Researcher: The target is a dienelactone hydrolase family protein from Alphaproteobacteria: MPAERGWHAAIPVLILVGGADDWTGAEPCRGLAEAARAEGSPVELVVYPGAYHDFDAPNLPVRERRGLAYTVNQDGVAHVGTDPAAREDALRRVPAFLGR

The starting binder is a nanobody: QVQLQESGGGLVQAGGSLRLSCAASGTTISINWMGWYRQAPGKERELVAGIYSGGTTVYADSVKGRFTISRDNAKNTVYLQMNSLKPEDTAVYYCAVIEISRGSPIVFRGYWGQGTQVTVSS

Predicted structure:
């Protein structure tokens, strides 16, 4: 994730993240987006409450992943799977992202 | 770095046709969203046509049935075939790519071409 110090988006950027993502988490994305916008970069962040990792997959039933090296709860466990409402919204945003 | 080079614009009489091309480098069009947008003087830039990585296309209502977006993945080039052109189609046409990094987070990165002028005379 471009959360590294000094990252600047000279181009339009849209970041979509699941609010319940317990693998990578939404908070690093918030920090990145806030820092980038403070420097005038055209970065937008959308957080989908309740959505997990891979929420935009077309038909992935929610399942638990175990034995992960890094997780939000530091227990090696996270969830992945489709959030149909979040997926529909994400797809709608693609053509709208650059134009009106 | 991502670069988009539009070509094929020009002056054409109403009812005529033009084919726009957009050659891409630094990105692979087959796995990304590709779109054509246009901007007429004094107006906001608007989507004209787009093609998703899976091949599904979308069009603005004003161009449906007249314009066709297509791509040649081997040439990394996207096209806009514009038929039955009208004076209201006069605009600068821009190619755009939206690179989509899937996973979490999902990140869209938008890149624009320089634009090519299309002028349709009555």
């Amino acid at each position: 994730m471009p959360a590294e110090r000094g990252w600047h988006a000279a181009i339009p950027v849209l970041i979509l993240v699941g609010g319940a993502d317990d693998w990578t988490g939404a908070e690093p994305c918030r920090g990145l987006a806030e820092a980038a916008r403070a420097e005038g970069s055209p970065v937008e962040l959308v957080v989908y409450p309740g959505a997990y990792h891979d929420f935009d997959a077309p038909n992935l039933p929610v399942r638990e992943r175990r034995g992960l090296a890094y997780t939000v709860n530091q227990d090696g466990v996270a969830h992945v799977g489709t959030d149909p409402a979040a997926r529909e919204d994400a797809l709608r945003r693609v053509p709208a992202f650059l134009g009106r | 770095q991502v670069q988009l080079q539009e070509s094929g614009g020009g002056l054409v009489q109403a009812g005529g046709s033009l084919r726009l091309s957009c050659a891409a480098s630094g990105t692979t069009i087959s796995i990304n969203w590709m779109g054509w947008y246009r901007q007429a003087p004094g107006k906001e830039r608007e989507l004209v046509a787009g093609i998703y990585s899976g091949g599904t296309t979308v069009y603005a209502d004003s161009v449906k049935g007249r314009f066709t977006i297509s791509r040649d993945n081997a040439k990394n080039t996207v096209y806009l075939q514009m038929n039955s052109l009208k004076p209201e189609d006069t605009a600068v046409y821009y190619c755009a790519v939206i690179e989509i990094s899937r996973g979490s987070p999902i990140v869209f990165r938008g890149y624009w071409g320089q634009g090519t002028q299309v002028t349709v005379s009555s």

Where do they meet?

Modeller: The binder's CDR3 loop pairs backbone to backbone with target P12, L14 and L16, and reaches the loops carrying target D21 and D56. CDR and framework side chains also cover the target helix around V94, F97 and L98. Numbering is sequential along each chain, not an antibody scheme. All structures and outcomes here are computed, not measured.

Researcher: Binder I106 makes a backbone hydrogen bond with target L16 and rests against F55 and D56. Does I106P gain or lose affinity relative to the reference, our best design so far?

Modeller: It is predicted to lose a great deal. No reliable pose emerges, so there are no new contacts to read. Proline lacks an amide hydrogen and restricts the backbone, which probably disrupts the strand pairing.

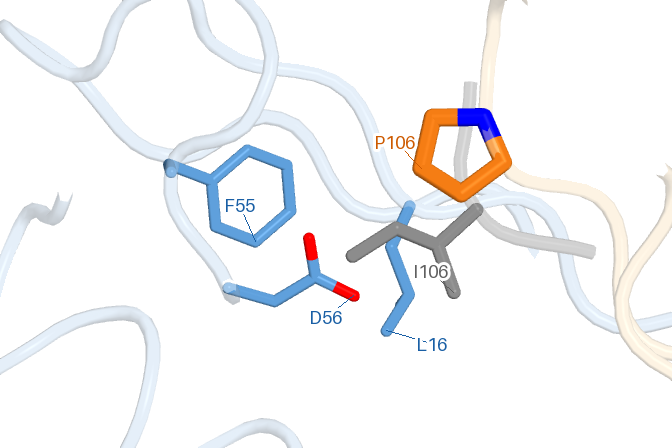
I106P near target L16, F55 and D56, with the old side chain gray, the new one orange and target residues blue. Dashes in these pictures mark polar contacts in a single prediction; the discussion ignores those that don't recur across predictions.

Researcher: Binder G54 has no steady target contact, while F108 pairs with target L14 and lies against L14, L16, V94 and F97. Is G54D with F108Y better, worse or a tie?

Modeller: Better in the prediction, so this design becomes the reference. Binder D54 makes no steady contact either, Y108 keeps the same partners, and binder R45 loses a backbone bond to target R100. These contacts don't explain the gain, and this design alone cannot credit either substitution.

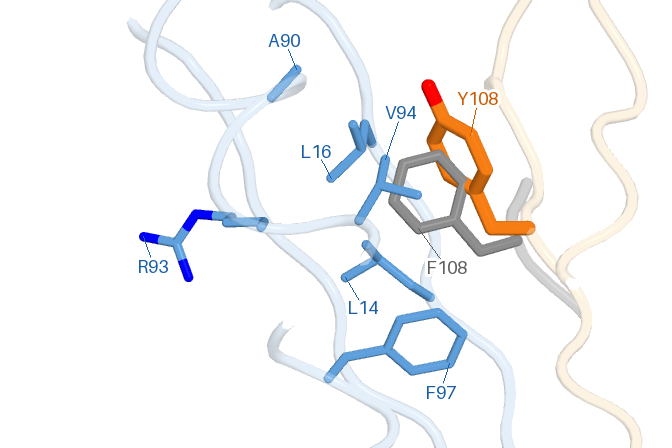
F108Y among target L14, L16, A90, R93, V94 and F97.

Researcher: Would I106W, replacing the isoleucine beside target L16, F55 and D56, compromise the binder's hold?

Modeller: Yes, the predicted hold is far weaker. The binder has no dependable placement, though I suspect tryptophan is too bulky for the space between the target's strand and loop.

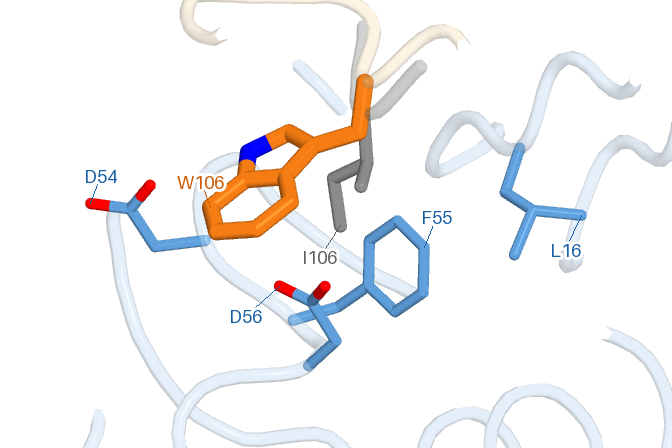
I106W beside target L16, D54, F55 and D56.

Researcher: Binder M34, in CDR1, has no lasting contact with the target. Is M34S predicted to strengthen or weaken binding?

Modeller: To strengthen it, and S34 joins the reference. Serine makes no steady contact itself, but binder Y52 now touches target V94, binder I106 touches target L16, and binder Y108 hydrogen-bonds to the backbone of target A90. This position usually faces the nanobody's core, so a smaller residue may let the loops settle differently.

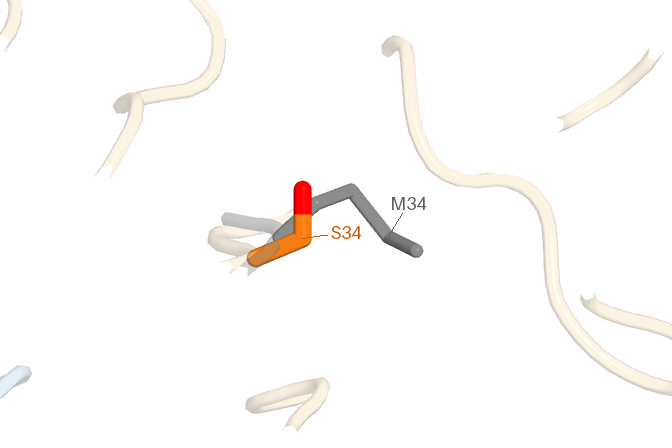
M34S, with no target residue close enough to be drawn.

Researcher: Binder Y108 now has that A90 bond and sits among target L14, L16, R93, V94 and F97. Does the reversal Y108F bring stronger binding?

Modeller: No, modelled binding weakens. Phenylalanine keeps the backbone pairing and ring contacts but loses the A90 bond, while a few contacts elsewhere change. The tyrosine hydroxyl probably helps by tying the ring to the target helix.

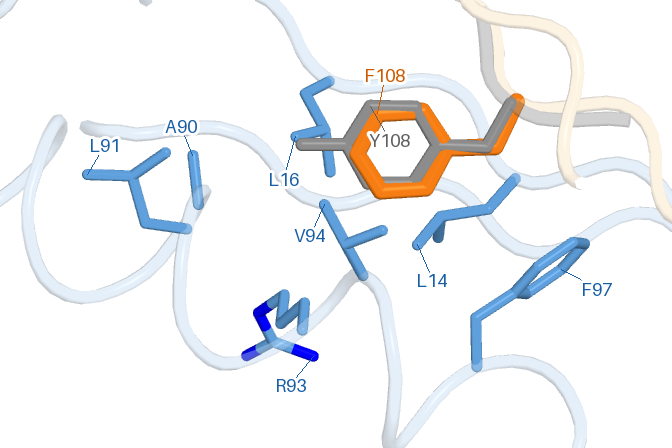
Y108F with target L14, L16, A90, V94 and F97.

Researcher: Binder I98 nestles against target V94, F97 and L98. Does I98V lose or gain affinity?

Modeller: It gains predicted affinity and is carried forward. Valine touches the same three residues, so the contacts offer no clear explanation. Being one carbon smaller, yet still branched and nonpolar, it may fit this hydrophobic patch with less strain.

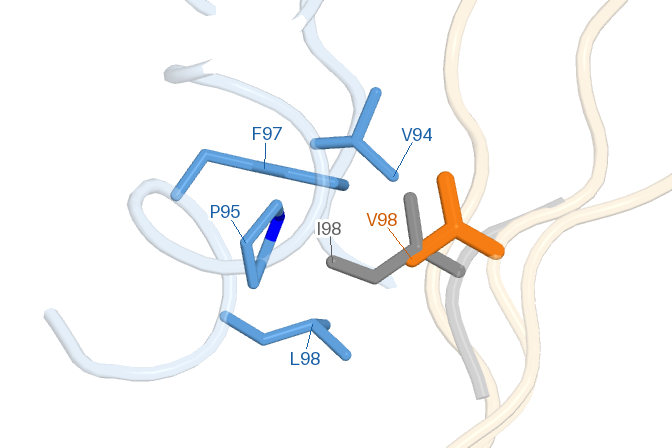
I98V against target V94, P95, F97 and L98.

Researcher: With V98 in place, binder Y108 still spans the target's strand and helix and bonds to A90. How would you tag Y108F here: better, worse or tie?

Modeller: Worse, by the prediction, so tyrosine stays. The A90 bond disappears while the other contacts hold, which strengthens the inference that the hydroxyl matters.

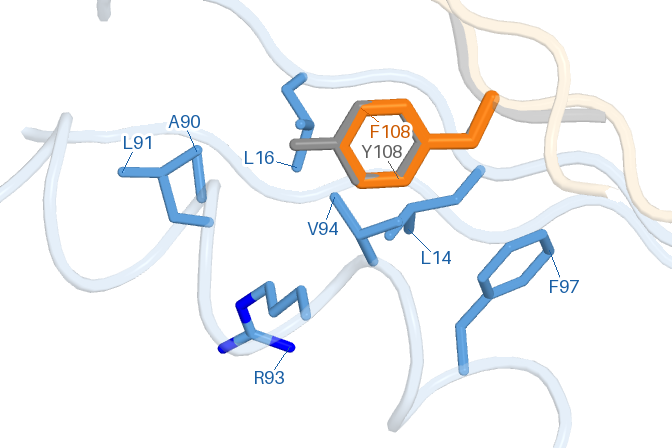
Y108F amid target L14, L16, A90, R93, V94 and F97.

Researcher: Binder I106 touches target L16, F55 and D56, and binder G110 pairs with the backbone of target P12. Would I106Y with G110L compromise the hold?

Modeller: Yes, it is expected to loosen greatly. Both backbone bonds survive and L110 adds packing against target P12 and F97, but Y106 lacks the packing against L16. The binder shifts, and its W33, Y37 and L47 let go of target P95. A large ring at 106 may again fit poorly, although leucine at 110 could also be responsible.

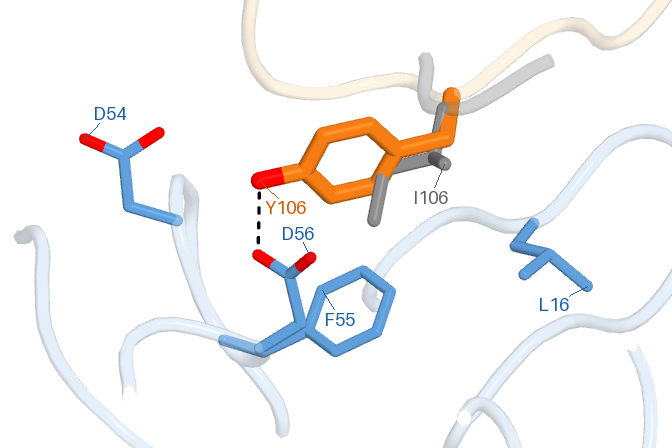
I106Y next to target L16, D54, F55 and D56.

Researcher: Binder A96 only grazes target L98, and binder R109 brushes target P12, V13 and F97. Is A96Y with R109K predicted to strengthen or weaken binding?

Modeller: To weaken it. Y96 bonds to the backbone of target F97 and leans on L98, while K109 meets target V13. However, the pose moves: binder W33 and Y37 trade contacts around target V94 and P95 for ones nearer the chain's end. The added bulk may displace the binder, but the two substitutions cannot be separated.

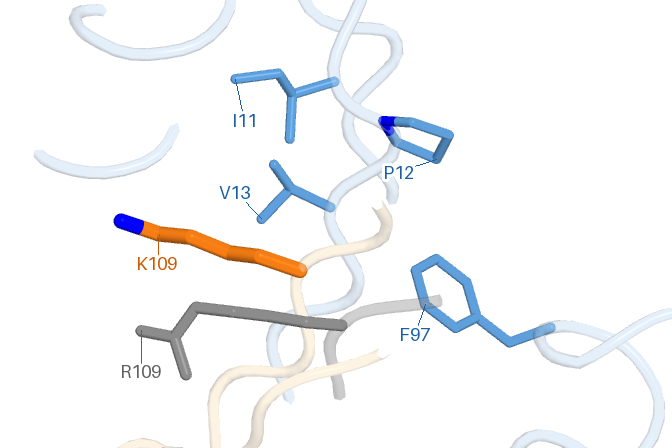
R109K near target I11, P12, V13 and F97.

Researcher: Binder R102 forms a salt bridge with target D56, while R109 just skims the region around target V13. Does R102K with R109Y bind more strongly than the reference?

Modeller: No, computed binding weakens. Y109 rests on target V13, but K102 finds no steady partner, and binder Y108 loses its A90 bond. Lysine keeps the charge yet may lack arginine's reach and hydrogen-bonding geometry. Either substitution could contribute to the loss.

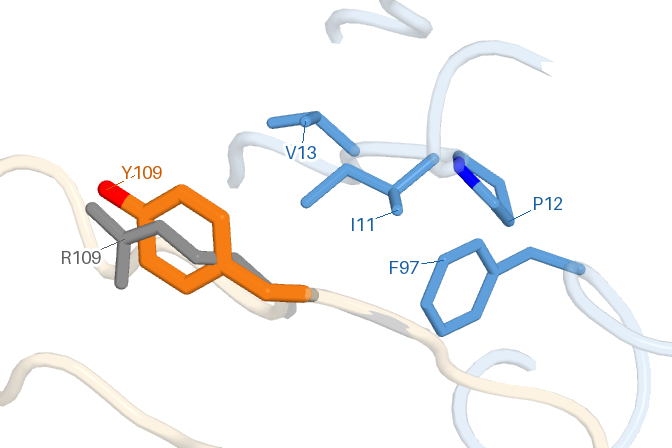
R109Y near target I11, P12, V13 and F97.

Researcher: Returning to binder I106, against target L16, F55 and D56, does I106L gain or lose affinity?

Modeller: Neither, as predicted binding is about level, and the reference keeps isoleucine. Leucine preserves the backbone bond and the same packing. Set beside the proline and aromatic designs, this suggests that a medium-sized aliphatic side chain suits the space.

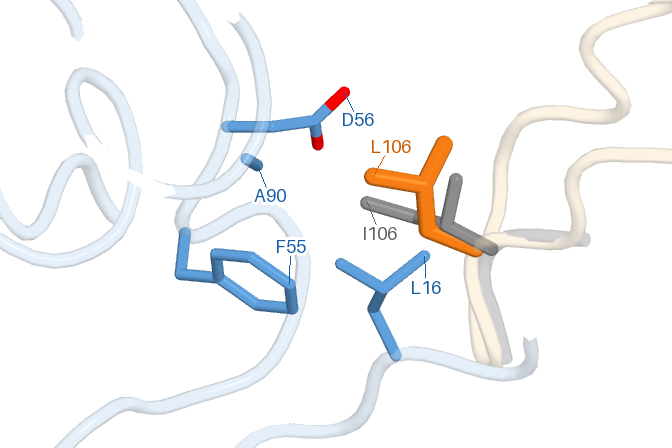
I106L with target L16, F55, D56 and A90.

Researcher: Binder Y111 lies against target I11. Is Y111F better, worse or a tie?

Modeller: A predicted tie, leaving the reference unchanged. Phenylalanine still covers I11, so this hydroxyl appears dispensable, unlike the one at 108.

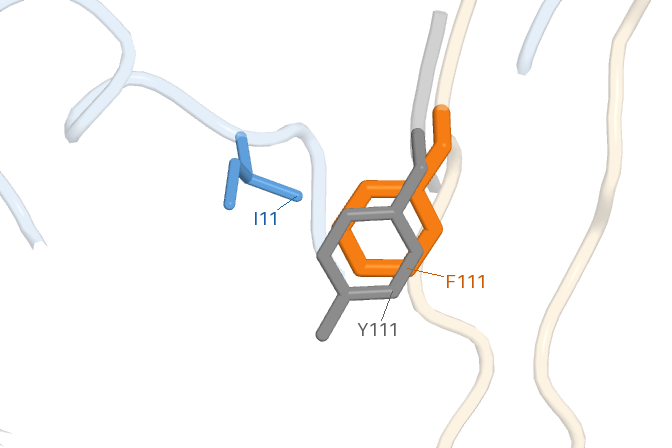
Y111F beside target I11.

Researcher: Would Y111L, at that same contact with target I11, compromise the hold?

Modeller: Yes, severely, according to the prediction. Leucine still touches I11, but binder L47, Y52 and I106 lose packing against target P95, V94 and L16, respectively. A broad, flat ring may support the binder's seating in a way that leucine cannot.

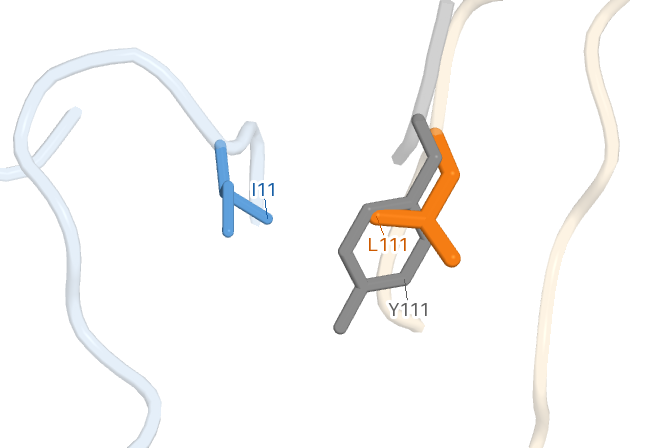
Y111L beside target I11.

Researcher: Binder Y108 contacts target L14, L16, A90, R93, V94 and F97. Should Y108A strengthen or weaken binding?

Modeller: It is predicted to weaken it greatly. Alanine retains only the backbone bond to L14 and packing against F97. Removing the ring probably leaves a hollow between the target's strand and helix, a greater cost than losing the hydroxyl alone.

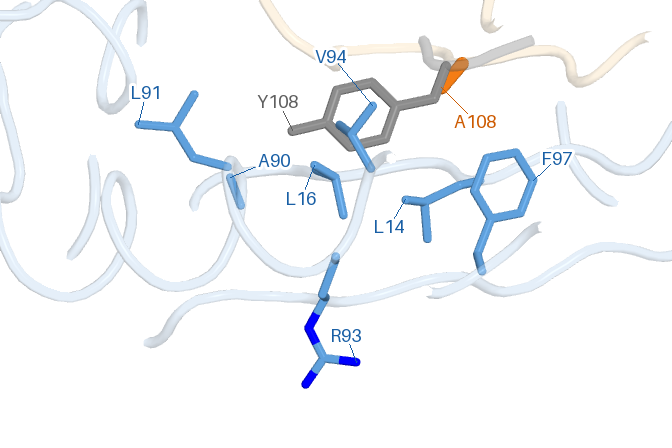
Y108A among target L14, L16, A90, R93, V94 and F97.

Researcher: Binder S104 hydrogen-bonds to target D21 and T24 and touches H53. Does S104T bring stronger binding?

Modeller: No, modelled binding roughly matches the reference, which keeps serine. Threonine bonds to target D21 and H53 and sits against D21 and T24. This polar corner seems to accept either small hydroxyl-bearing residue.

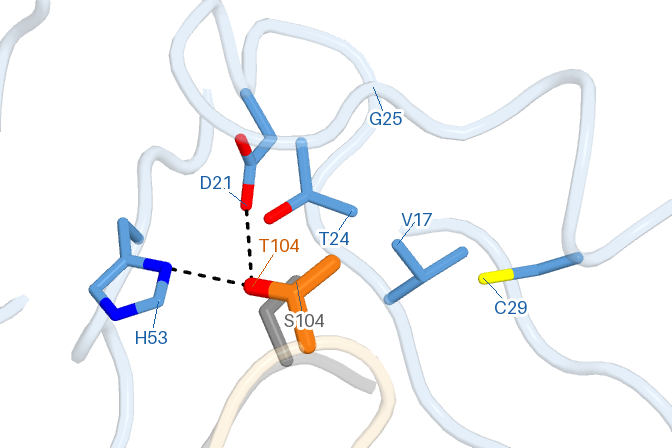
S104T near target D21, T24 and H53.

Researcher: Binder Y52, in CDR2, bonds to the backbone of target L91 and lies across L91 and V94. Does Y52K lose or gain affinity?

Modeller: It loses predicted affinity. Lysine makes no steady target contact, probably because a flexible, charged chain is a poor replacement for a ring on this nonpolar part of the helix.

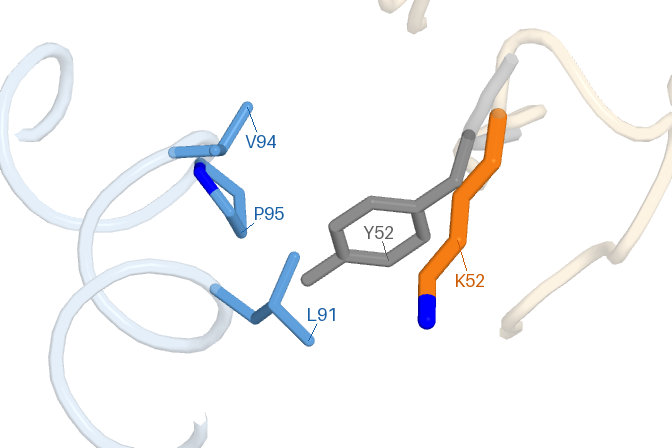
Y52K by target L91, V94 and P95.

Researcher: Which design is best overall?

Modeller: The one carrying M34S, G54D, I98V and F108Y, which has a confidently modelled interface and is predicted to bind far better than the start: QVQLQESGGGLVQAGGSLRLSCAASGTTISINWSGWYRQAPGKERELVAGIYSDGTTVYADSVKGRFTISRDNAKNTVYLQMNSLKPEDTAVYYCAVVEISRGSPIVYRGYWGQGTQVTVSS

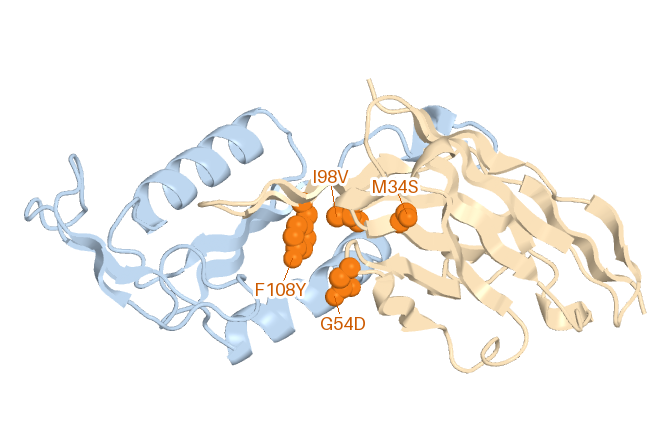
The final complex, with the target pale blue, the binder pale orange and side chains that differ from the start as orange spheres.

Researcher: What does this target want from a binder?

Modeller: The predictions favor a CDR3 whose backbone pairs with target P12, L14 and L16. Along it, they prefer isoleucine or leucine at binder 106, an aromatic ring at 111, and tyrosine at 108 to span strand and helix and reach target A90. Serine or threonine suits binder 104, and R102 supplies a salt bridge to target D56, though its value is not isolated.

Against the target helix, they favor valine at binder 98 and tyrosine at 52, with W33, Y37 and L47 seated on target P95. Serine at binder 34 appears to help indirectly, while the contribution of binder D54 is unknown.

They disfavor proline or tryptophan at 106 and the substitutions that remove the rings at 52, 108 or 111. They also caution against bulky combinations that add local contacts but pull the binder off target P95.